# Meeting a Greasy Ridge Beside Charges: A Three-Helix Minibinder on a DinB-like Protein

This site poses a mixed chemical problem. A ridge of proline and aromatic side chains wants to be covered by nonpolar groups, but arginines, a lysine, a cluster of histidines and a few acids lie close around it. A binder has to bury grease on the ridge and place the right charge or polar group everywhere else.

The target is a DinB-like domain-containing protein from Cytophagales, and the binder is a 63-residue minibinder. Every structure and every verdict on binding below is computed from a modelled interface; nothing here is measured.

Target sequence: MNPFSTPPAATEYAPFYHTYVRLIPGDPLAALRAQPQELRRLLAGLTEEQALLRYAPGKWSIKESLVHMVDTERIFAYRALRIARADTTPLPGFDQDDYVPASGADARPLADILREYDTVRAASLSLLESVTAEMVGRQGTASGQPVSVRALAYILAGHEAHHLHILQERYLPQLAG

Starting binder sequence: MPNLEKMDFYQLMDELFDAKEGDMKEEYKEIKEQMAKLYAAGKVTSPENKAAYKWLAKHEIPF

The two are predicted to dock like this:
């Protein structure tokens, strides 16, 4: 049985993460396996110039949004690793508003960003697939809030589902017009 | 700016996270103000969404 098939209880994550958890109805690993193909379908035929699109002033470019997704995945998977190892050390937060401009995302070829995305996803899946029923409920502290290994998997998949929705609903229509 | 007054709490949460995922400080503030109006009107009903609102009323989204 997949240890992640039961959604996290409300006590397993900071309340605002419910907006991500609710997007994943029963299997975050299945979502994480399916999302790369969905992303590639949404980006099919996208040129380098189009990948610099911002759908409104102040919004990230498509490239910046993608690098943000990858950075977030690395950090959430790192948290999942430590908590799965029963490490109770409080883990720091990060400020995505600082990370994105420091990333140099717009200067990277889109194919290079997508290669990193695939590599990071493969590592995340390998880690999460190793999590046992005993490990999945382990809790730690990240950014001052409680979080379980189970919750991190749901939050990771849900965070990406949110970004795929934004890409599809807000970025891509700007290119069709 | 989207018409915030017509949004339910889930739509406002999506807007809030989207505003946080860009340099949208004024929009972030406006969305939180609309969430407060929804909460005061009794339109935030699920226990999870009430807890989310109460937390966000005191804090910025952390990662």
């Amino acid at each position: 049985m997949n240890p992640f098939s039961t959604p996290p209880a409300a006590t397993e994550y900071a309340p605002f993460y419910h907006t991500y958890v609710r997007l994943i109805p029963g299997d975050p690993l299945a979502a994480l396996r399916a999302q790369p193909q969905e992303l590639r379908r949404l980006l099919a035929g996208l040129t380098e110039e189009q990948a610099l699109l911002r759908y409104a002033p102040g919004k990230w470019s498509i490239k910046e949004s993608l690098v943000h997704m990858v950075d977030t995945e690395r950090i959430f998977a790192y948290r999942a690793l430590r908590i799965a190892r029963a490490d109770t050390t409080p883990l720091p937060g990060f400020d995505q508003d600082d990370y994105v401009p420091a990333s140099g995302a717009d200067a990277r070829p889109l194919a290079d960003i997508l290669r990193e995305y695939d590599t990071v996803r493969a590592a995340s899946l390998s880690l999460l697939e190793s999590v046992t029923a005993e490990m999945v409920g382990r809790q730690g502290t990240a950014s001052g809030q409680p979080v379980s290994v189970r919750a991190l998997a749901y939050i990771l998949a849900g965070h990406e589902a949110h970004h795929l929705h934004i890409l599809q609903e807000r970025y891509l229509p700007q290119l069709a017009g | 700016m989207p018409n915030l007054e017509k949004m339910d709490f889930y739509q406002l949460m999506d807007e809030l996270f989207d505003a946080k995922e860009g340099d949208m400080k004024e929009e972030y503030k406006e969305i939180k103000e609309q969430m407060a109006k929804l909460y005061a009107a009794g339109k935030v009903t699920s226990p999870e969404n009430k807890a989310a609102y109460k937390w966000l009323a005191k804090h910025e989204i952390p990662f």

In the starting model, the binder's helix 1 runs along the middle of the site. Its F17 covers the target's F16, T19 and Y20, while its E15 and D18 form salt bridges with the target's R170, and D18 with K59 as well. The following loop, with E21, reaches the target's W60, H162 and H163. Helix 3 sets W55 against the target's P15 and F16, and the C-terminal F63 sits among Y17, F94 and Q96.

## Helix 1 and helix 3 on the aromatic ridge

Round 1 makes two replacements in the binder: F to Y at position 17 and I to V at position 61. In this double variant, recognition of the target is predicted to be intact, so the best design so far stays as it was. Y17 keeps its contact with the target's T19 and Y20 and adds a hydrogen bond to the backbone of F16. V61, in the C-terminal loop, loses the steady contact that I61 had with F16. The small gain and small loss may offset each other.

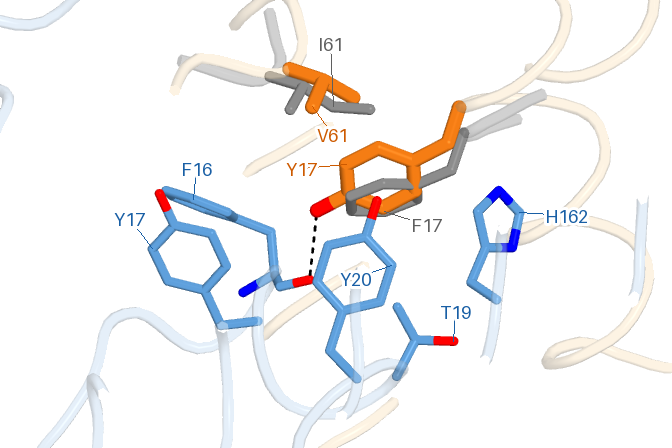
Close-up of F17Y and I61V, with the old side chains in gray, the new ones in orange and the target's F16, Y17, T19, Y20 and H162 in blue. Throughout, dashed lines are the polar contacts of just the one model drawn; the text follows the consensus of the predictions, so the two can differ.

Round 2 pairs K to H at position 20, near the end of helix 1, with A to S at position 51 on helix 3. According to the structural model, the pair leaves binding to the target unaffected, and neither is carried forward. H20 keeps the backbone hydrogen bond to the target's Q96 and adds one from its side chain. S51 still touches P15, as A51 did. Both changes are modest in size, which fits a level result.

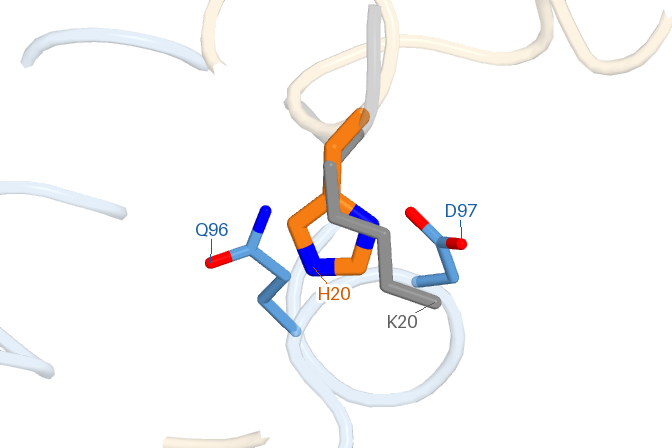
Close-up of K20H, with the target's Q96 and D97.

Round 3 shortens one acid and swaps one aromatic on helix 1: E to D at position 15 and F to N at position 17. Versus the best design so far, this variant is probably an equally good binder, and the best is unchanged. D15 keeps the salt bridge with the target's R170. N17 still lies against F16 and Y20, and hydrogen bonds to T19 and Y20. Polar contacts may be standing in for the lost aromatic surface.

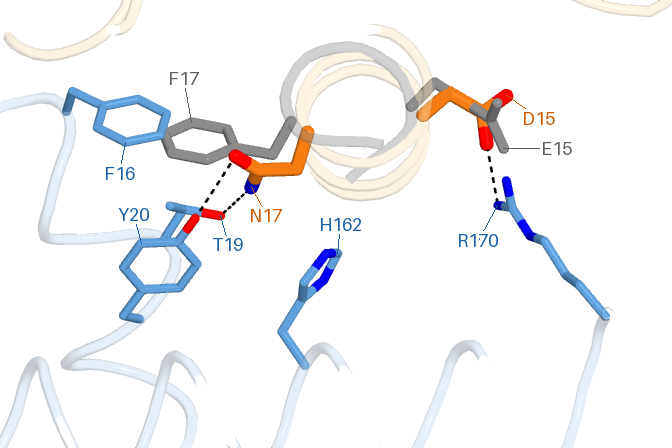
Close-up of F17N and E15D, with the target's F16, T19, Y20, H162 and R170.

Round 4 is a single replacement on helix 3, W to F at position 55. Carrying it, the binder is predicted to bind better than the best design so far, and F55 is kept. W55 touched the target's P15, F16 and Q145; F55 holds F16 and Q145 but gives up P15. The contact list alone would not foretell a gain. Perhaps the smaller aromatic ring simply fits this nonpolar spot with less crowding.

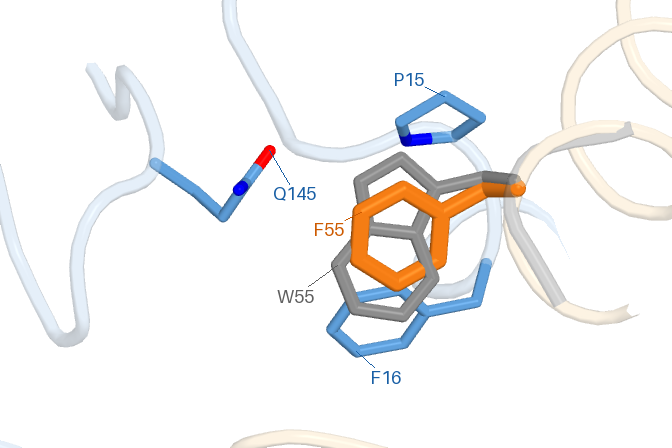
Close-up of W55F, with the target's P15, F16 and Q145.

## The loop after helix 1, and helix 3 again

Round 5 puts L in place of E at position 21, in the loop that follows helix 1. Engagement of the target by this variant is predicted to wane, and E21 stays. E21 had hydrogen bonds to the target's H162 and H163, a backbone hydrogen bond to K59 and contact with W60. The model finds no reliable placement for L21, so its own contacts cannot be read. Leucine has neither charge nor polarity to offer the histidines, a likely part of the loss.

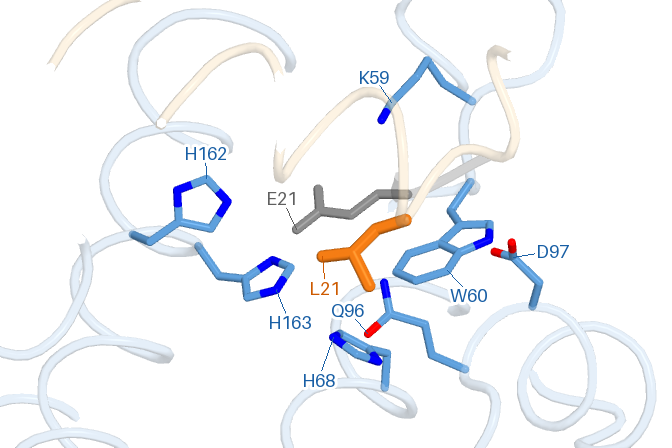
Close-up of E21L, laid onto the earlier design's pose, with the target's K59, W60, H68, Q96, D97, H162 and H163.

Round 6 combines F to Y at position 17 with G to W at position 22, the next residue in that loop. For this binder, the pair is predicted to hinder binding, and by a large margin; it is dropped. F17 had been covering F16, T19 and Y20, while G22 made only slight contact with the target's G58, K59, W60 and D97. Neither new side chain has a trustworthy pose. Y17 was tolerated earlier beside V61, so the bulk of W22 is the likelier problem, though this pair cannot prove it.

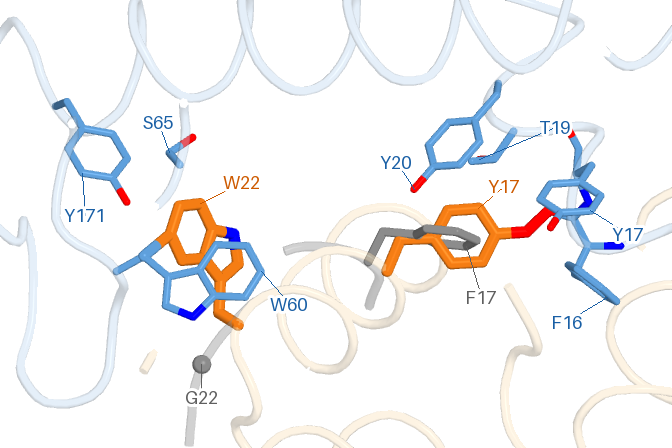
Close-up of F17Y and G22W, with the target's F16, Y17, T19, Y20, W60, S65 and Y171.

Round 7 returns to helix 3 with F to E at position 55. In this variant, recognition of the target is predicted to be poorer, and F55 remains. E55 touches P15 and hydrogen bonds to Q145, but the contact with F16 is gone. A charged side chain is probably a poor partner for this greasy part of the ridge.

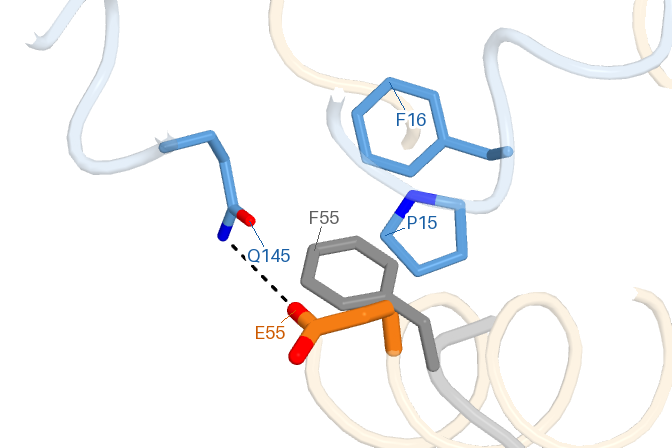
Close-up of F55E, with the target's P15, F16 and Q145.

Round 8 changes two acids in the loop: E to D at position 21 and D to N at position 23. According to the structural model, the pair increases binding to the target, and both are carried forward. D21 keeps its contact with W60 and its hydrogen bond to H163, and exchanges the one to H162 for one to Q96. N23 gives up a backbone pairing with G58 for a backbone hydrogen bond to D97. A shorter acid at 21 still offers negative charge to the histidines, while N23 removes a charge beside the target's acidic D97. The two contributions are not separated.

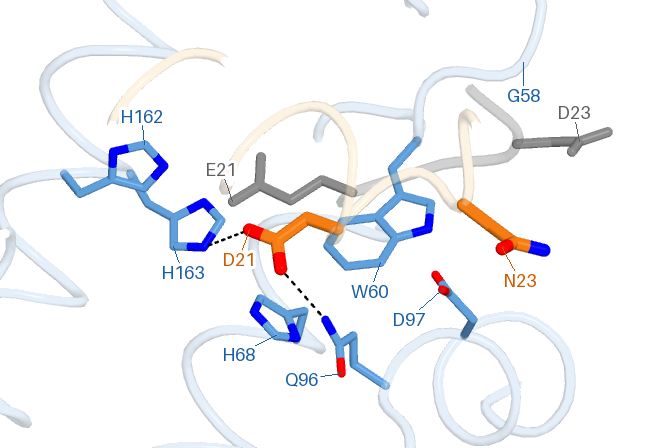
Close-up of E21D and D23N, with the target's G58, W60, H68, Q96, D97, H162 and H163.

## The loop acid and the C-terminal aromatic

Round 9 tests N at two places, replacing D at position 21 and F at position 63, the binder's last residue. Versus the best design so far, the variant is probably the weaker binder, and neither change is kept. N21 still sits against W60 but loses the side-chain hydrogen bonds to Q96 and H163. N63 gains polar contacts around F94 and S143 yet no longer touches Y17. Lost charge at one site and lost aromatic surface at the other could each contribute.

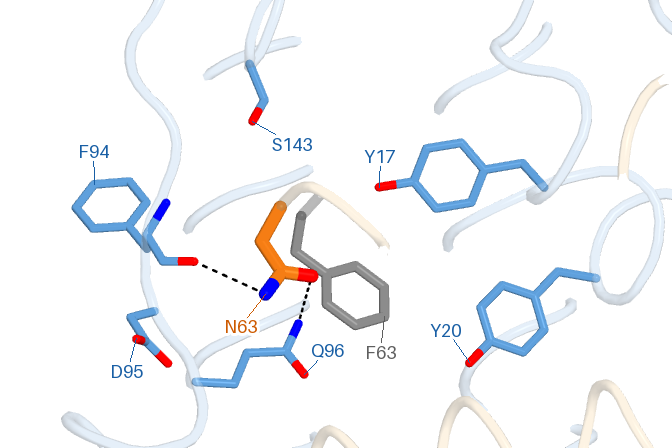
Close-up of F63N, with the target's Y17, Y20, F94, D95, Q96 and S143.

Round 10 is the single replacement A to S at position 19, on helix 1. Carrying it, the binder is predicted to bind like the best design so far, which stays in place. Both A19 and S19 only graze the target's K59. Elsewhere K20 gains a backbone hydrogen bond to Q96, while D21 loses two hydrogen bonds, to W60 and H163. A small change at the margin of the interface plausibly matters little.

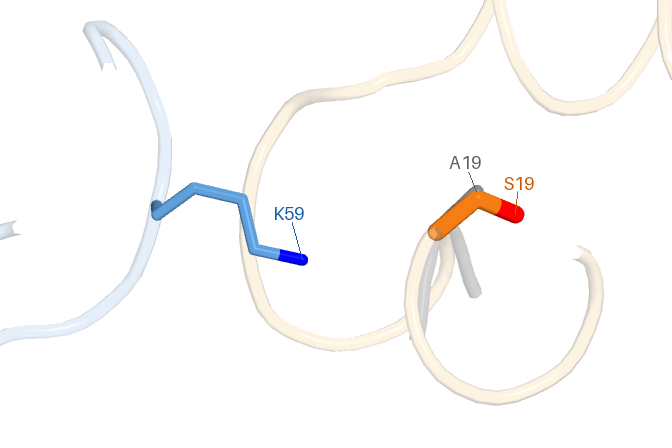
Close-up of A19S, with the target's K59.

Round 11 introduces Y twice, for D at position 18 on helix 1 and for F at position 63. Engagement of the target is predicted to wane, and the best design so far is unchanged. D18 had salt bridges with K59 and R170 and a hydrogen bond to Y55; Y18 only lies against I166 and R170. Y63 gains a hydrogen bond to Y20 but loses contact with Y17. Removing a negative charge that faces two positive ones is a likely cost, though the share of Y63 is unknown.

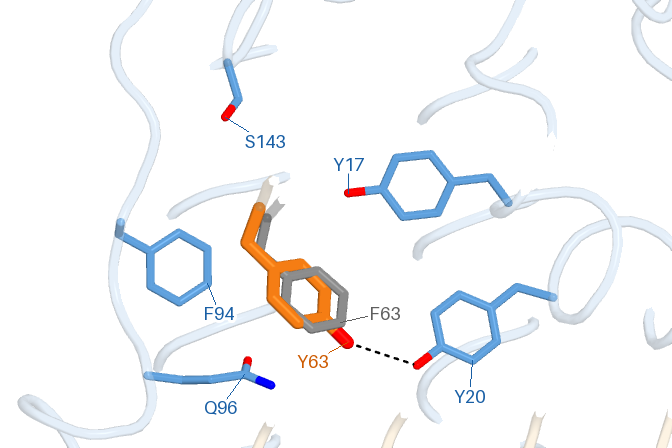
Close-up of F63Y, with the target's Y17, Y20, F94, Q96 and S143.

Round 12 places K for D at position 21 and N for F at position 63. For this binder, the pair is predicted to hinder binding strongly, and it is not adopted. K21 finds hydrogen bonds to Y20 and H159 but loses those to Q96 and H163, and D18 lets go of K59. N63 again misses Y17. A positive charge among histidines and near K59 is probably unwelcome, though N63 may share the blame.

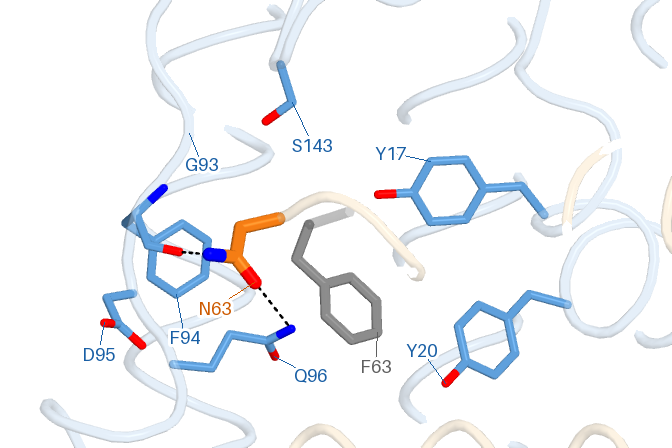
Close-up of F63N, with the target's Y17, Y20, G93, F94, D95, Q96 and S143.

## The two ends of helix 1

Round 13 replaces Y with D at position 10, early in helix 1, and M with Q at position 24, in the loop beyond it. In this variant, recognition of the target is predicted to be better, and both are carried forward. Y10 merely rested on R22; D10 does so and adds a salt bridge. Q24 keeps the contacts of M24 with G58 and K59, and its side chain hydrogen bonds to the backbone of G58. Opposite charge at R22 is a sensible reason, but the pair was not split.

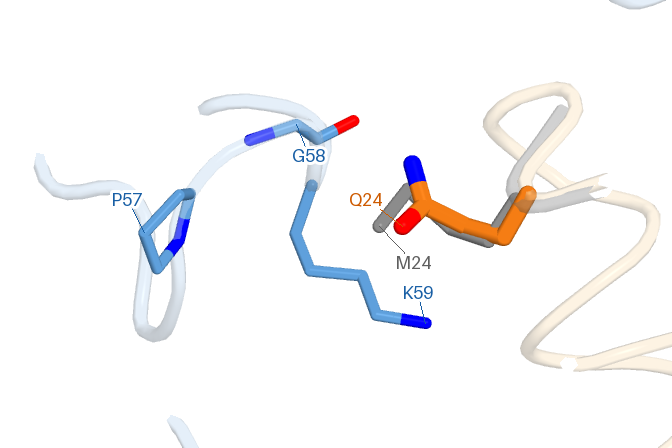
Close-up of M24Q, with the target's P57, G58 and K59.

Round 14 brings in D for G at position 22 in the loop and D for E at position 48 on helix 3. According to the structural model, the pair decreases binding to the target by a large amount, and G22 and E48 stay. G22 had a backbone hydrogen bond to D97. D22 loses it, though it gains a salt bridge with K59, and D10 loses its salt bridge with R22. D48 still meets H18 as E48 did. A new acid close to the target's D97 may be repelled.

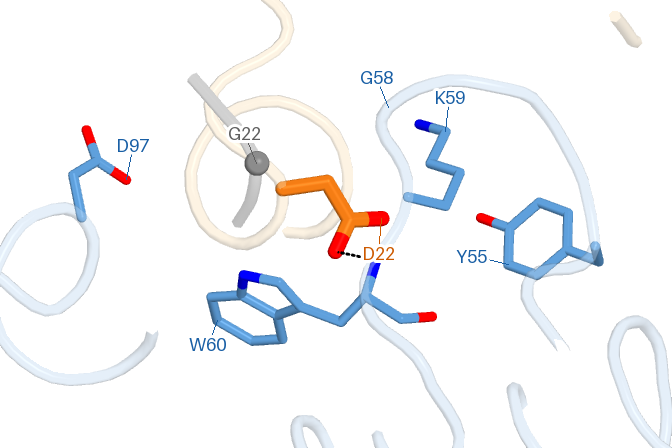
Close-up of G22D, with the target's Y55, G58, K59, W60 and D97.

Round 15 makes two small changes, E to D at position 15 on helix 1 and N to S at position 49 on helix 3. Versus the best design so far, the variant is probably the weaker binder, by a wide margin, so neither is kept. The contacts do not explain this: D15 retains the salt bridge with R170, and S49 grazes H18 just as N49 did. D15 was also harmless beside N17 in an earlier background.

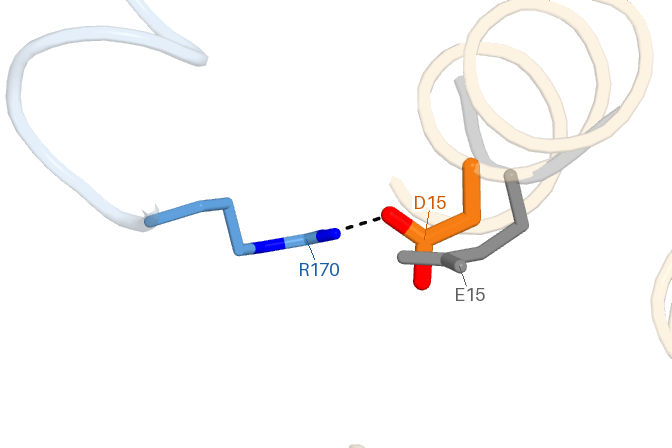
Close-up of E15D, with the target's R170.

Round 16 alters neighbors on helix 1, D to E at position 14 and E to Y at position 15. Carrying both, the binder is predicted to bind far worse than the best design so far, and they are dropped. D14 made slight contact with T19, R22 and H162; E14 reaches H165 with a hydrogen bond. Y15 lies against R170 but cannot form the salt bridge E15 had. That lost charge pairing is a plausible cause, unproven while the two travel together.

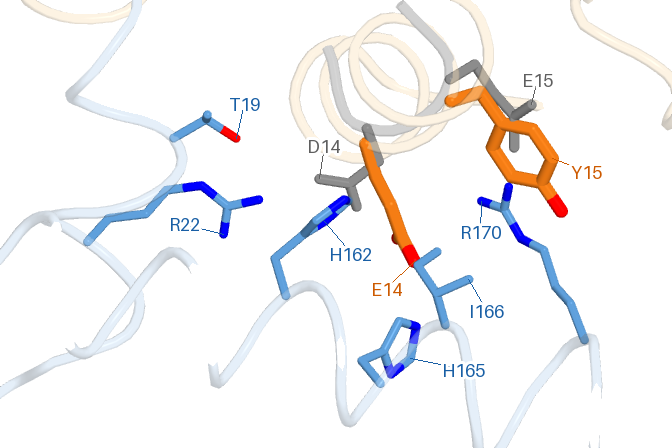
Close-up of D14E and E15Y, with the target's T19, R22, H162, H165, I166 and R170.

## The C-terminal tail

Round 17 is a single replacement, P to K at position 62, next to the last residue. Engagement of the target is predicted to intensify greatly, and K62 is carried forward. P62 touched F16 and had a backbone hydrogen bond to S143; K62 sits against G93 instead. Meanwhile K20 gains a salt bridge with D95, and F63 gains contact with F16. Positive charge near the acidic D95 may help, but the direct contacts do not fully account for so large a gain.

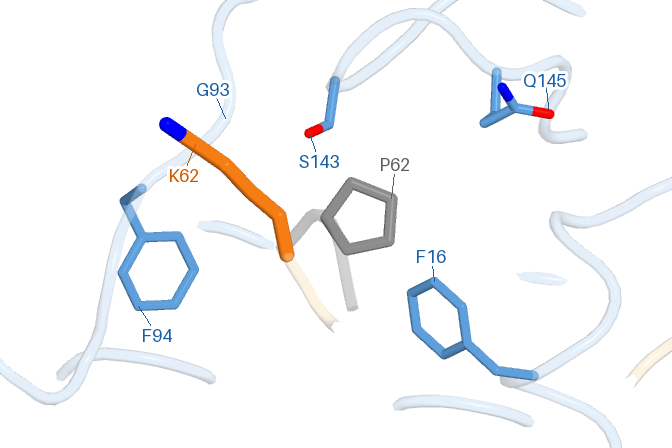
Close-up of P62K, with the target's F16, G93, F94, S143 and Q145.

Round 18 puts W for D at position 21 and L for F at position 63. For this binder, the pair is predicted to hinder binding, and the best design so far holds. W21 touches many residues, including W60, H68 and H162, but loses the hydrogen bond to Q96. L63 keeps Y17 and F94 and loses F16, F76 and others. K20 also loses D95, and the loop's backbone hydrogen bonds to D97 disappear. More contact at 21 does not seem to replace the acid there, though L63 clouds the comparison.

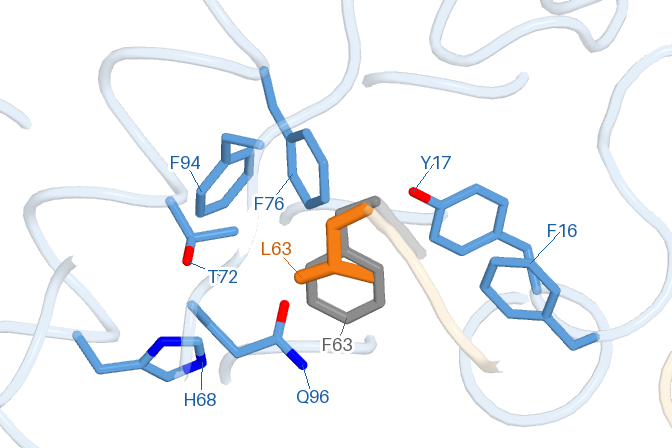
Close-up of F63L, with the target's F16, Y17, H68, T72, F76, F94 and Q96.

Round 19 replaces D with I at position 14 on helix 1 and F with H at position 63. In this variant, recognition of the target is predicted to be better, and both are carried forward. I14 gives up a salt bridge with R22 for slight contact with several residues, including T19 and I166. H63 stays against Y17, F76 and F94 and adds a hydrogen bond to Y17. A compact ring that is also polar may suit this mixed pocket, but the credit is shared with I14.

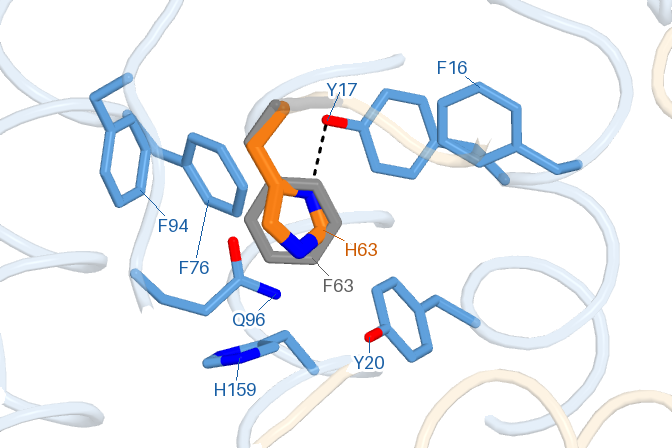
Close-up of F63H, with the target's F16, Y17, Y20, F76, F94, Q96 and H159.

The design from this round is the overall best, predicted to bind far better than the starting one. It carries D10, I14, D21, N23, Q24, F55, K62 and H63.

Best binder sequence: MPNLEKMDFDQLMIELFDAKDGNQKEEYKEIKEQMAKLYAAGKVTSPENKAAYKFLAKHEIKH

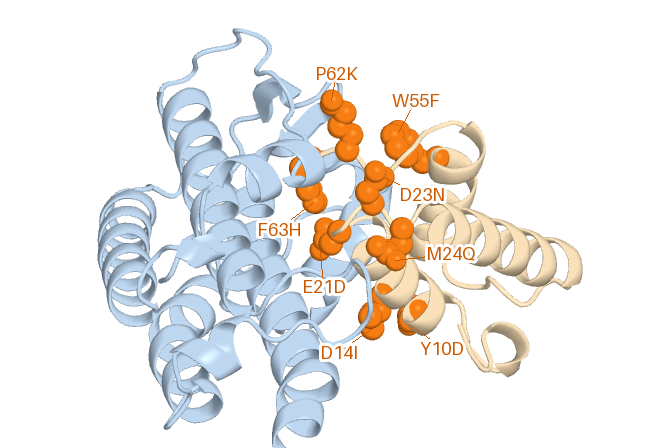
The whole final complex, target in pale blue and binder in pale orange, with the side chains that differ from the start shown as orange spheres.

## What this target wants from a binder

The predictions favor a nonpolar cover for the ridge at P15 and F16. Position 55 is the clearest case, since each change there was tested alone: phenylalanine is favored over tryptophan, and glutamate is disfavored. M13, L56 and I61 also rest on F16 in the best model. Position 17 is more forgiving, as Y and N both held level in some pairings.

Around the ridge, the predictions favor acids facing the target's basic groups: D10 toward R22, E15 toward R170, and D18 toward K59 and R170. Position 21 also seems to want an acid near the histidines. Leucine was unfavorable there on its own, and N, K and W all fared worse in pairs with changes at 63.

G22 is best left small and uncharged, since both W and D came with large predicted losses, each alongside another edit. At the tail, K62 has the strongest single support. Position 63 seems to prefer a ring that can meet Y17 and F94; histidine is favored, but only as seen together with I14, and N, L and Y came out worse in company.

The things to avoid are charge against F16, a positive charge at 21 and bulk at 22. Contact counting also deserves caution: conservative changes at 15 and 49 together were predicted to be costly with their contacts intact.